The target is an Hpt domain-containing protein from Alphaproteobacteria.

Target sequence: MTERPDQAGRGKGKKMLTNGRTKRRQASKTEAADPAIFDRAQLHQYTAGNGALERELIGLFLGQFAPIRAQLDAAQSGDDWKFAAHTLKGSARSIGAPKIAALAERLETMGYPGPKRRKQAILSELDRAMAAFAMEAEKVVG

Starting nanobody, numbered sequentially: QVQLQESGGGLVQPGGSLRLSCAASGTIFSESVFGWYRQAPGKERELVASITHNGVAAYAESVEGRFTISRDNVKNTLYLQMNSLKPEDTAMYYCRDLTRGSWGQGTQVTVSS

Folding the sequences together gives this model.
Amino acid sequence: MTERPDQAGRGKGKKMLTNGRTKRRQASKTEAADPAIFDRAQLHQYTAGNGALERELIGLFLGQFAPIRAQLDAAQSGDDWKFAAHTLKGSARSIGAPKIAALAERLETMGYPGPKRRKQAILSELDRAMAAFAMEAEKVVG
Amino acid sequence: QVQLQESGGGLVQPGGSLRLSCAASGTIFSESVFGWYRQAPGKERELVASITHNGVAAYAESVEGRFTISRDNVKNTLYLQMNSLKPEDTAMYYCRDLTRGSWGQGTQVTVSS
């Protein structure tokens, strides 16, 4: 949500009530919303709470990042690009990494070769999201 | 099997600095995600910094701005530069290959006047 400091109201106690998020109706829940780095409930659901399995799956996901990231860098066709981005998106959704999944979807949708500056910006954001994911996931399954 | 060996711990005064190193062998270092953990007496082990294969870092709030994780993929060595050290940073520090789950033996950091 546009986390509004005006939850506290501003002087006159005017209503806030705004509709800036609901009037777009369900568009307000588009991918533009800030997806979580790690959705532990989603991972927990798939593993039935088995912590050893969760740790193993997190490790496999972390290990997949380097080769997938290299595939994105080395892509020479739209098919290569889409395959790598799609694979990352699916893996991220399965592990409970919705921010990474959203970034992978942006890469997939952008296509190949895509604008270089926009591509590099998304890839940089992806790299940061992966580092943050490692921090968040380790708090839980550690 | 992966082997991780930490070094660089010691006794330092508040406000001081230390640099920890972690030498790795038996792993494909350049593909792994690594982290530094710490465990203070009576506390749970805490991941304080992580770094991706290509050098992008994230930090726990308690150390952000004071600690810097880095890696040298040629020397297969992970580093933790710790500045502006505080007594609450006193802990056993461990490196970990987060991709494979391997742990180092730990190195003690003690911050005391």

All structures and effects here come from computer prediction, and no binding was measured.

## Round 1

Q: Binder Val56 packs against target Asp127 and Arg128, while binder Thr99 grazes target Arg55, Gly59, Leu62 and Gly63. Does p.Val56Thr/p.Thr99Val raise, lower or preserve predicted binding?

A: Lowers it sharply, so the starting design remains the reference. The nanobody docks differently: Thr56 has no stable contact, and Val99's backbone hydrogen-bonds to target Ser91. Either substitution could be responsible.

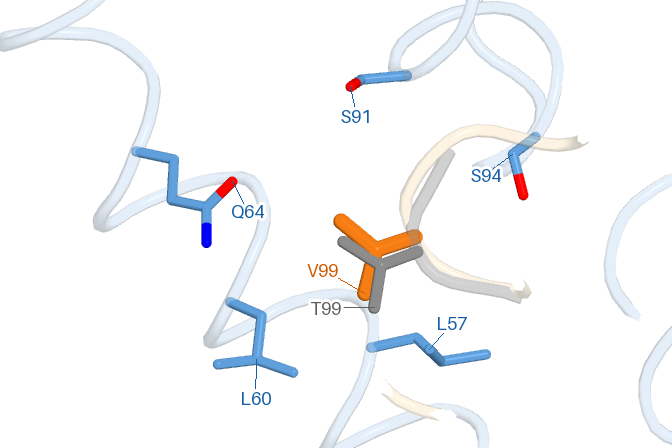
Superposed view of p.Thr99Val near target Gln64 and Ser91, with old side chain gray, new orange and target blue. Each close-up shows one of several predicted models, with close polar atoms joined by dashes; some don't hold up in repeat predictions, and the text doesn't count them.

## Round 2

Q: Binder Val56 rests on target Asp127 and Arg128, and binder Tyr59 brushes target Met135. Is predicted binding stronger or weaker with p.Val56Ser/p.Tyr59Phe?

A: Much weaker. No reliable pose emerges, perhaps because serine is too small to replace valine's packing.

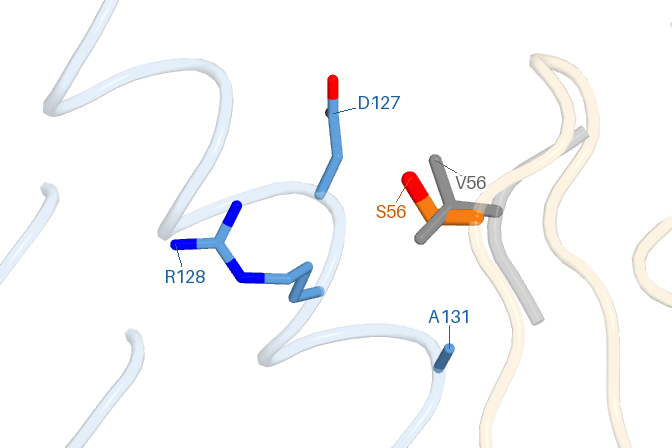
p.Val56Ser beside target Asp127, Arg128 and Ala131.

## Round 3

Q: Binder Phe34 has no lasting target contact, and binder Gly101 skims target Arg55. Is p.Phe34Met/p.Gly101Gln favourable or unfavourable for predicted binding?

A: Favourable, making this the new reference. Met34 stays off the interface, while Gln101 lightly touches target Arg55, Gly59 and Glu138. Binder Arg96 no longer sits close to target Arg55, which may relieve repulsion between positive charges.

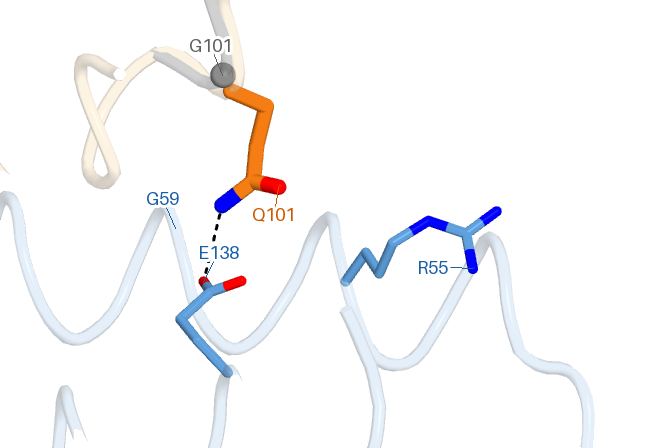
p.Gly101Gln with target Arg55, Gly59 and Glu138.

## Round 4

Q: Binder Ser50 hydrogen-bonds to the backbone of target Ala131 and packs against Met135; binder Leu98 leans on target Glu138. Does p.Ser50Phe/p.Leu98Glu raise, lower or preserve modelled binding?

A: Lowers it greatly, leaving no dependable pose. Phenylalanine cannot make serine's side-chain hydrogen bond and may crowd the helix, while Glu98 could repel target Glu138.

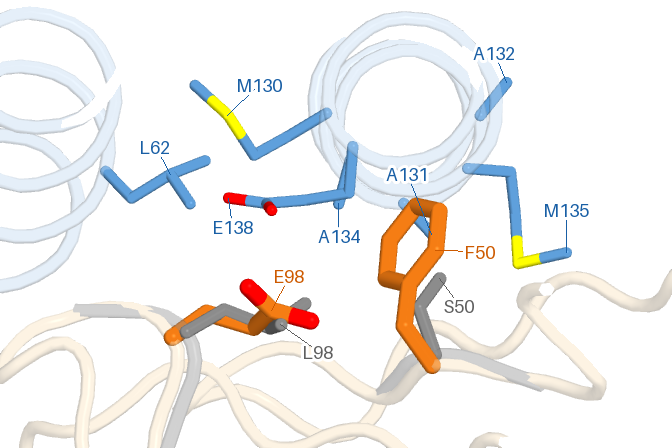
p.Ser50Phe/p.Leu98Glu overlaid on the reference pose near target Ala131, Met135 and Glu138.

## Round 5

Q: Binder Tyr59 grazes target Met135, and binder Leu98 contacts target Glu138. Is computed binding stronger or weaker with p.Tyr59Glu/p.Leu98Phe?

A: Far weaker. Glu59 still grazes target Met135, and Phe98 packs against target Ala134 and Glu138. Neighbouring contacts rearrange, and binder Ser50 loses its hydrogen bond, possibly because the larger ring shifts the fit.

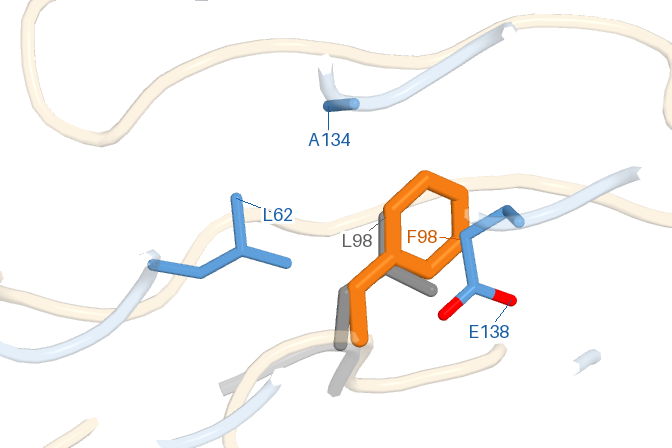
p.Leu98Phe beside target Leu62, Ala134 and Glu138.

## Round 6

Q: Binder Glu31 rests on target Ala66, and binder His53 on target Phe65, Ala66 and Arg69. Is p.Glu31Lys/p.His53Glu favourable or unfavourable for predicted binding?

A: Strongly unfavourable. The model finds no convincing pose. Glutamate might complement target Arg69, but it probably covers the nonpolar part of this patch poorly, and the charge reversal at binder position 31 may also matter.

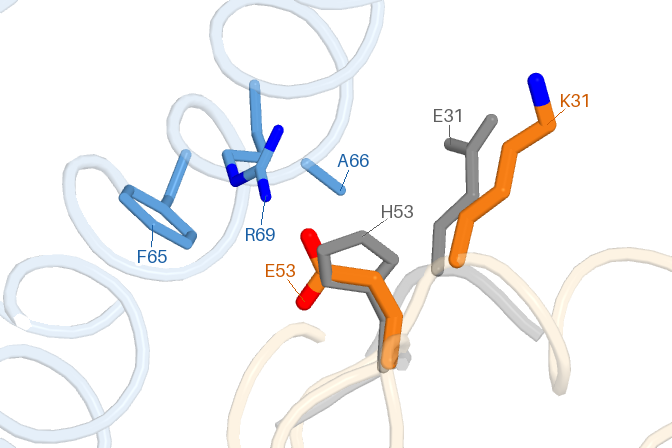
p.Glu31Lys/p.His53Glu near target Phe65, Ala66 and Arg69.

## Round 7

Q: Binder Ser32 makes no consistent target contact, and binder Val56 lies against target Asp127 and Arg128. Does p.Ser32His/p.Val56Thr raise, lower or preserve predicted binding?

A: Raises it, and both substitutions join the reference. His32 makes no stable contact, while Thr56, shaped like valine, keeps the same partners. Binder Thr99 now packs on target Leu62, and binder Gln101 meets target Val141 and hydrogen-bonds to Arg55's backbone. These gains may outweigh binder Tyr37's lost hydrogen bond to target Glu138. In hindsight, Val99 looks the likelier problem in round 1.

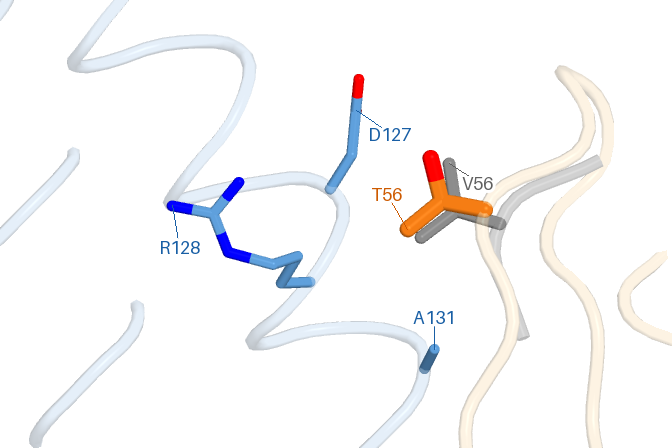
p.Val56Thr with target Asp127, Arg128 and Ala131.

## Round 8

Q: Binder His53 covers target Phe65, Ala66 and Arg69, and binder Thr56 touches target Asp127 and Arg128. Is modelled binding stronger or weaker with p.His53Phe/p.Thr56His?

A: Much weaker. Both new rings keep the old partners, and target Glu138 gains a hydrogen bond from binder Tyr37 and a salt bridge from binder Arg96. However, packing on target Leu62 by binder Thr99 and on Val141 by binder Gln101 disappears, suggesting that extra bulk alters the seating.

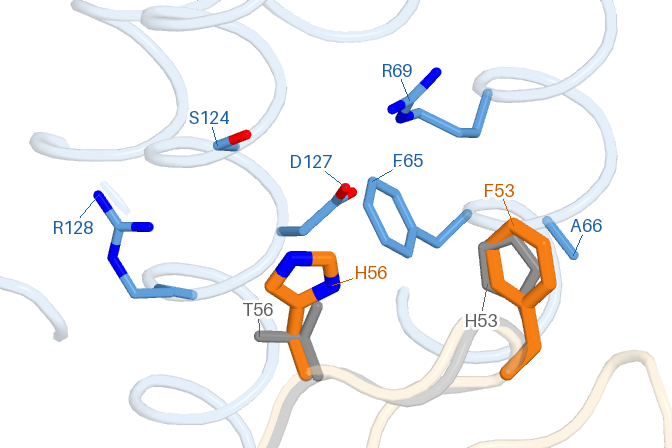
p.His53Phe/p.Thr56His near target Phe65, Arg69, Asp127 and Arg128.

## Round 9

Q: Binder Asn54 hydrogen-bonds to target Asp127, and binder Thr56 packs against that residue and Arg128. Is p.Asn54Lys/p.Thr56Lys favourable or unfavourable for computed binding?

A: Very unfavourable, with no reliable pose. Lysines could pair with target Asp127, but their length and the nearby positive charges of target Arg69 and Arg128 probably work against them.

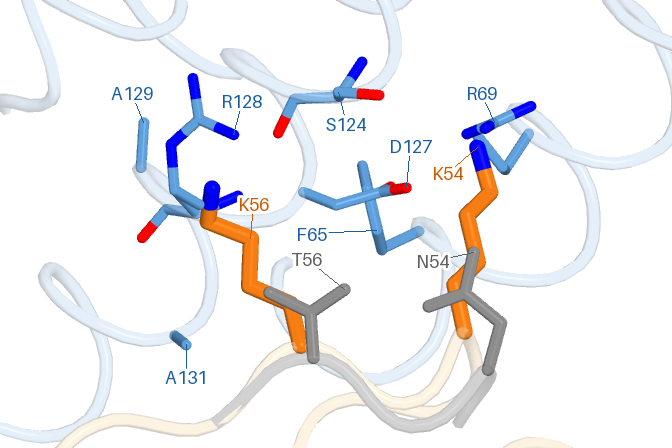
p.Asn54Lys/p.Thr56Lys overlaid on the reference pose near target Arg69, Asp127 and Arg128.

## Round 10

Q: Binder Thr52 rests on target Met130 and Ala131, and binder Thr99 on target Leu62. Does p.Thr52Ser/p.Thr99Ser raise, lower or preserve predicted binding?

A: Lowers it steeply. Ser52 loses stable contact, and Ser99 merely brushes target Leu62 and its neighbours. Target Glu138 gains the same polar links as in round 8, but these apparently cannot replace the packing of the two missing methyl groups.

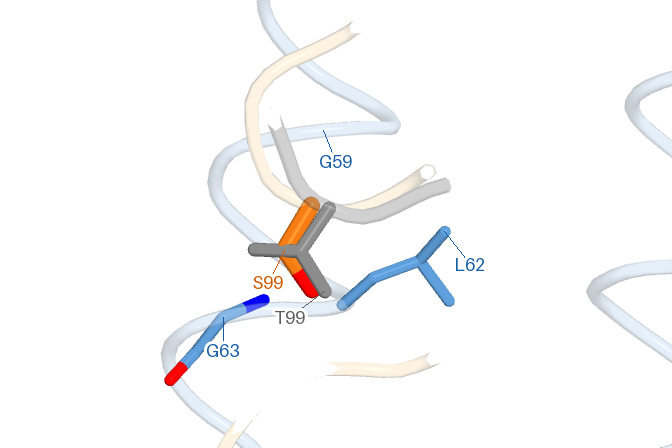
p.Thr99Ser beside target Gly59, Leu62 and Gly63.

## Round 11

Q: Binder Asn54 hydrogen-bonds to target Asp127, and binder Arg96 skims target Val141 and Gly142. Is predicted binding stronger or weaker with p.Asn54Asp/p.Arg96Asp?

A: Far weaker, and no credible pose remains. Asp54 cannot donate asparagine's hydrogen bond and probably repels target Asp127. Asp96 may likewise sit badly near target Glu138.

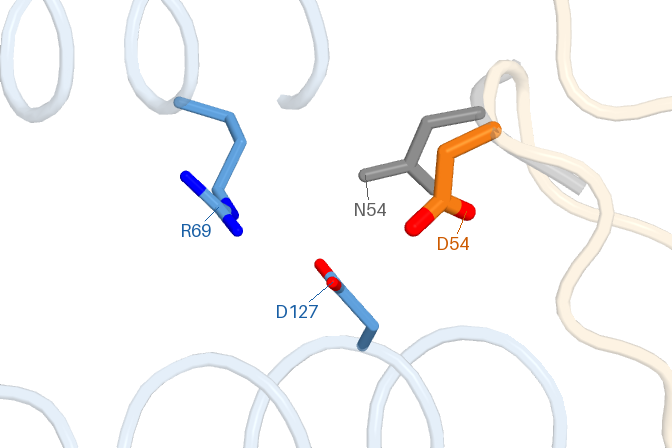
p.Asn54Asp with target Arg69 and Asp127.

## Round 12

Q: Binder Thr52 packs against target Met130 and Ala131, while binder Arg100 has no lasting contact. Is p.Thr52Ile/p.Arg100Thr favourable or unfavourable for modelled binding?

A: Favourable, and this becomes the reference. Ile52 keeps threonine's partners and also reaches target Phe65 and Asp127. Thr100 stays off the interface, so fuller packing of this largely hydrophobic patch is the likelier explanation, though it is not tested alone.

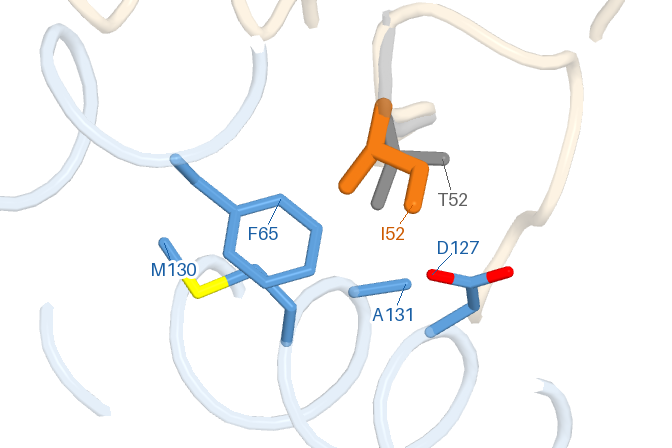
p.Thr52Ile among target Phe65, Asp127, Met130 and Ala131.

## Round 13

Q: Binder Thr56 sits on target Asp127 and Arg128, and binder Tyr59 grazes target Met135. Does p.Thr56Val/p.Tyr59Trp raise, lower or preserve computed binding?

A: Roughly preserves it, so the reference stands. Both new residues keep the old contacts. Binder position 56 seems to depend more on a compact, branched shape than on a hydroxyl.

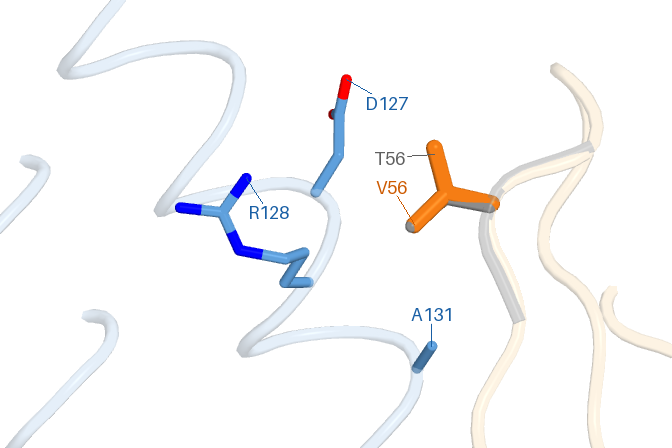
p.Thr56Val beside target Asp127, Arg128 and Ala131.

## Round 14

Q: Binder Thr56 contacts target Asp127 and Arg128, and binder Arg96 now hydrogen-bonds to the backbone of target Gly142. Is predicted binding stronger or weaker with p.Thr56Lys/p.Arg96Asn?

A: Much weaker, with no dependable pose. Lys56 again brings positive charge toward target Arg128, and Asn96 is probably too short to keep arginine's bond.

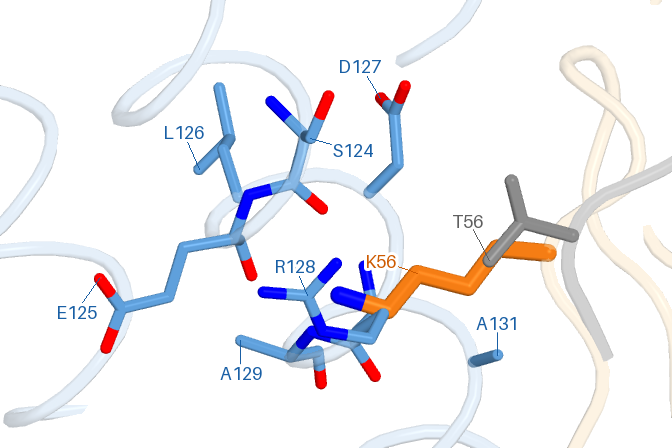
p.Thr56Lys overlaid on the reference pose near target Asp127 and Arg128.

## Round 15

Q: Binder Ile52 packs against target Phe65, Asp127, Met130 and Ala131, and binder Thr56 against target Asp127 and Arg128. Is p.Ile52Val/p.Thr56Arg favourable or unfavourable for predicted binding?

A: Strongly unfavourable. Val52 retains only target Met130 and Ala131. Arg56 keeps its predecessor's partners and hydrogen-bonds to target Ser124, but lies close to the like charge of Arg128. Lost packing and repulsion may both contribute.

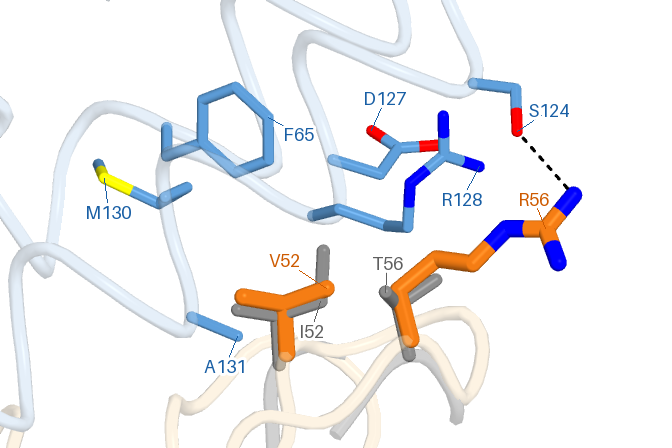
p.Ile52Val/p.Thr56Arg near target Phe65, Ser124, Arg128 and Met130.

## Round 16

Q: Binder Val33 packs on target Leu62, and binder Ala57 brushes target Ala131. Does p.Val33Asp/p.Ala57Gly raise, lower or preserve modelled binding?

A: Lowers it greatly. Gly57 still brushes target Ala131, but Asp33 leaves target Leu62 and only grazes Phe65 and Ala66. Binder Glu31, Ser50 and Ile52 also lose packing, despite new polar links to target Glu138. A charge probably suits this hydrophobic spot poorly.

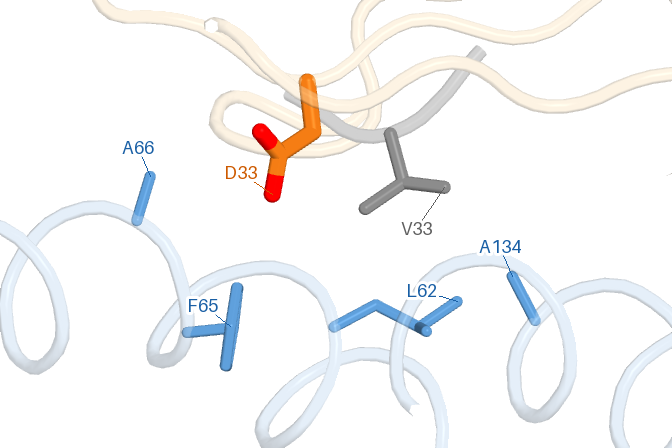
p.Val33Asp near target Leu62, Phe65 and Ala66.

## What the target wants

The best design comes from round 12 and carries p.Ser32His/p.Phe34Met/p.Thr52Ile/p.Val56Thr/p.Arg100Thr/p.Gly101Gln. It is predicted to bind far better than the start, with a confidently modelled interface.

Final sequence: QVQLQESGGGLVQPGGSLRLSCAASGTIFSEHVMGWYRQAPGKERELVASIIHNGTAAYAESVEGRFTISRDNVKNTLYLQMNSLKPEDTAMYYCRDLTTQSWGQGTQVTVSS

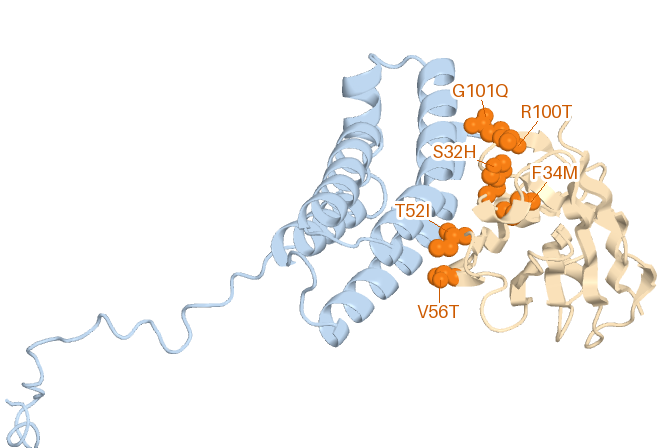
The final complex, with target pale blue, binder pale orange and substituted side chains as orange spheres.

Substitutions came in pairs, so single-position preferences are inferences. The predictions favour snug hydrophobic packing: binder Ile52 against target Phe65, Met130 and Ala131, and binder Val33 against target Leu62. They also favour keeping binder His53 over target Phe65, Ala66 and Arg69, and compact, branched threonine or valine at binder position 56.

Hydrogen bonds complete the modelled interface: binder Asn54 to target Asp127, and binder Ser50, Arg96 and Gln101 to the backbones of target Ala131, Gly142 and Arg55, respectively. Binder Tyr37 and Leu47 pack on target Glu138, but extra polar links there do not rescue variants that lose packing elsewhere.

The predictions disfavour smaller side chains at binder positions 52 and 99, bulky ones at 50, 56 and 98, acids at 33, 53 and 54, and positive charge facing target Arg128.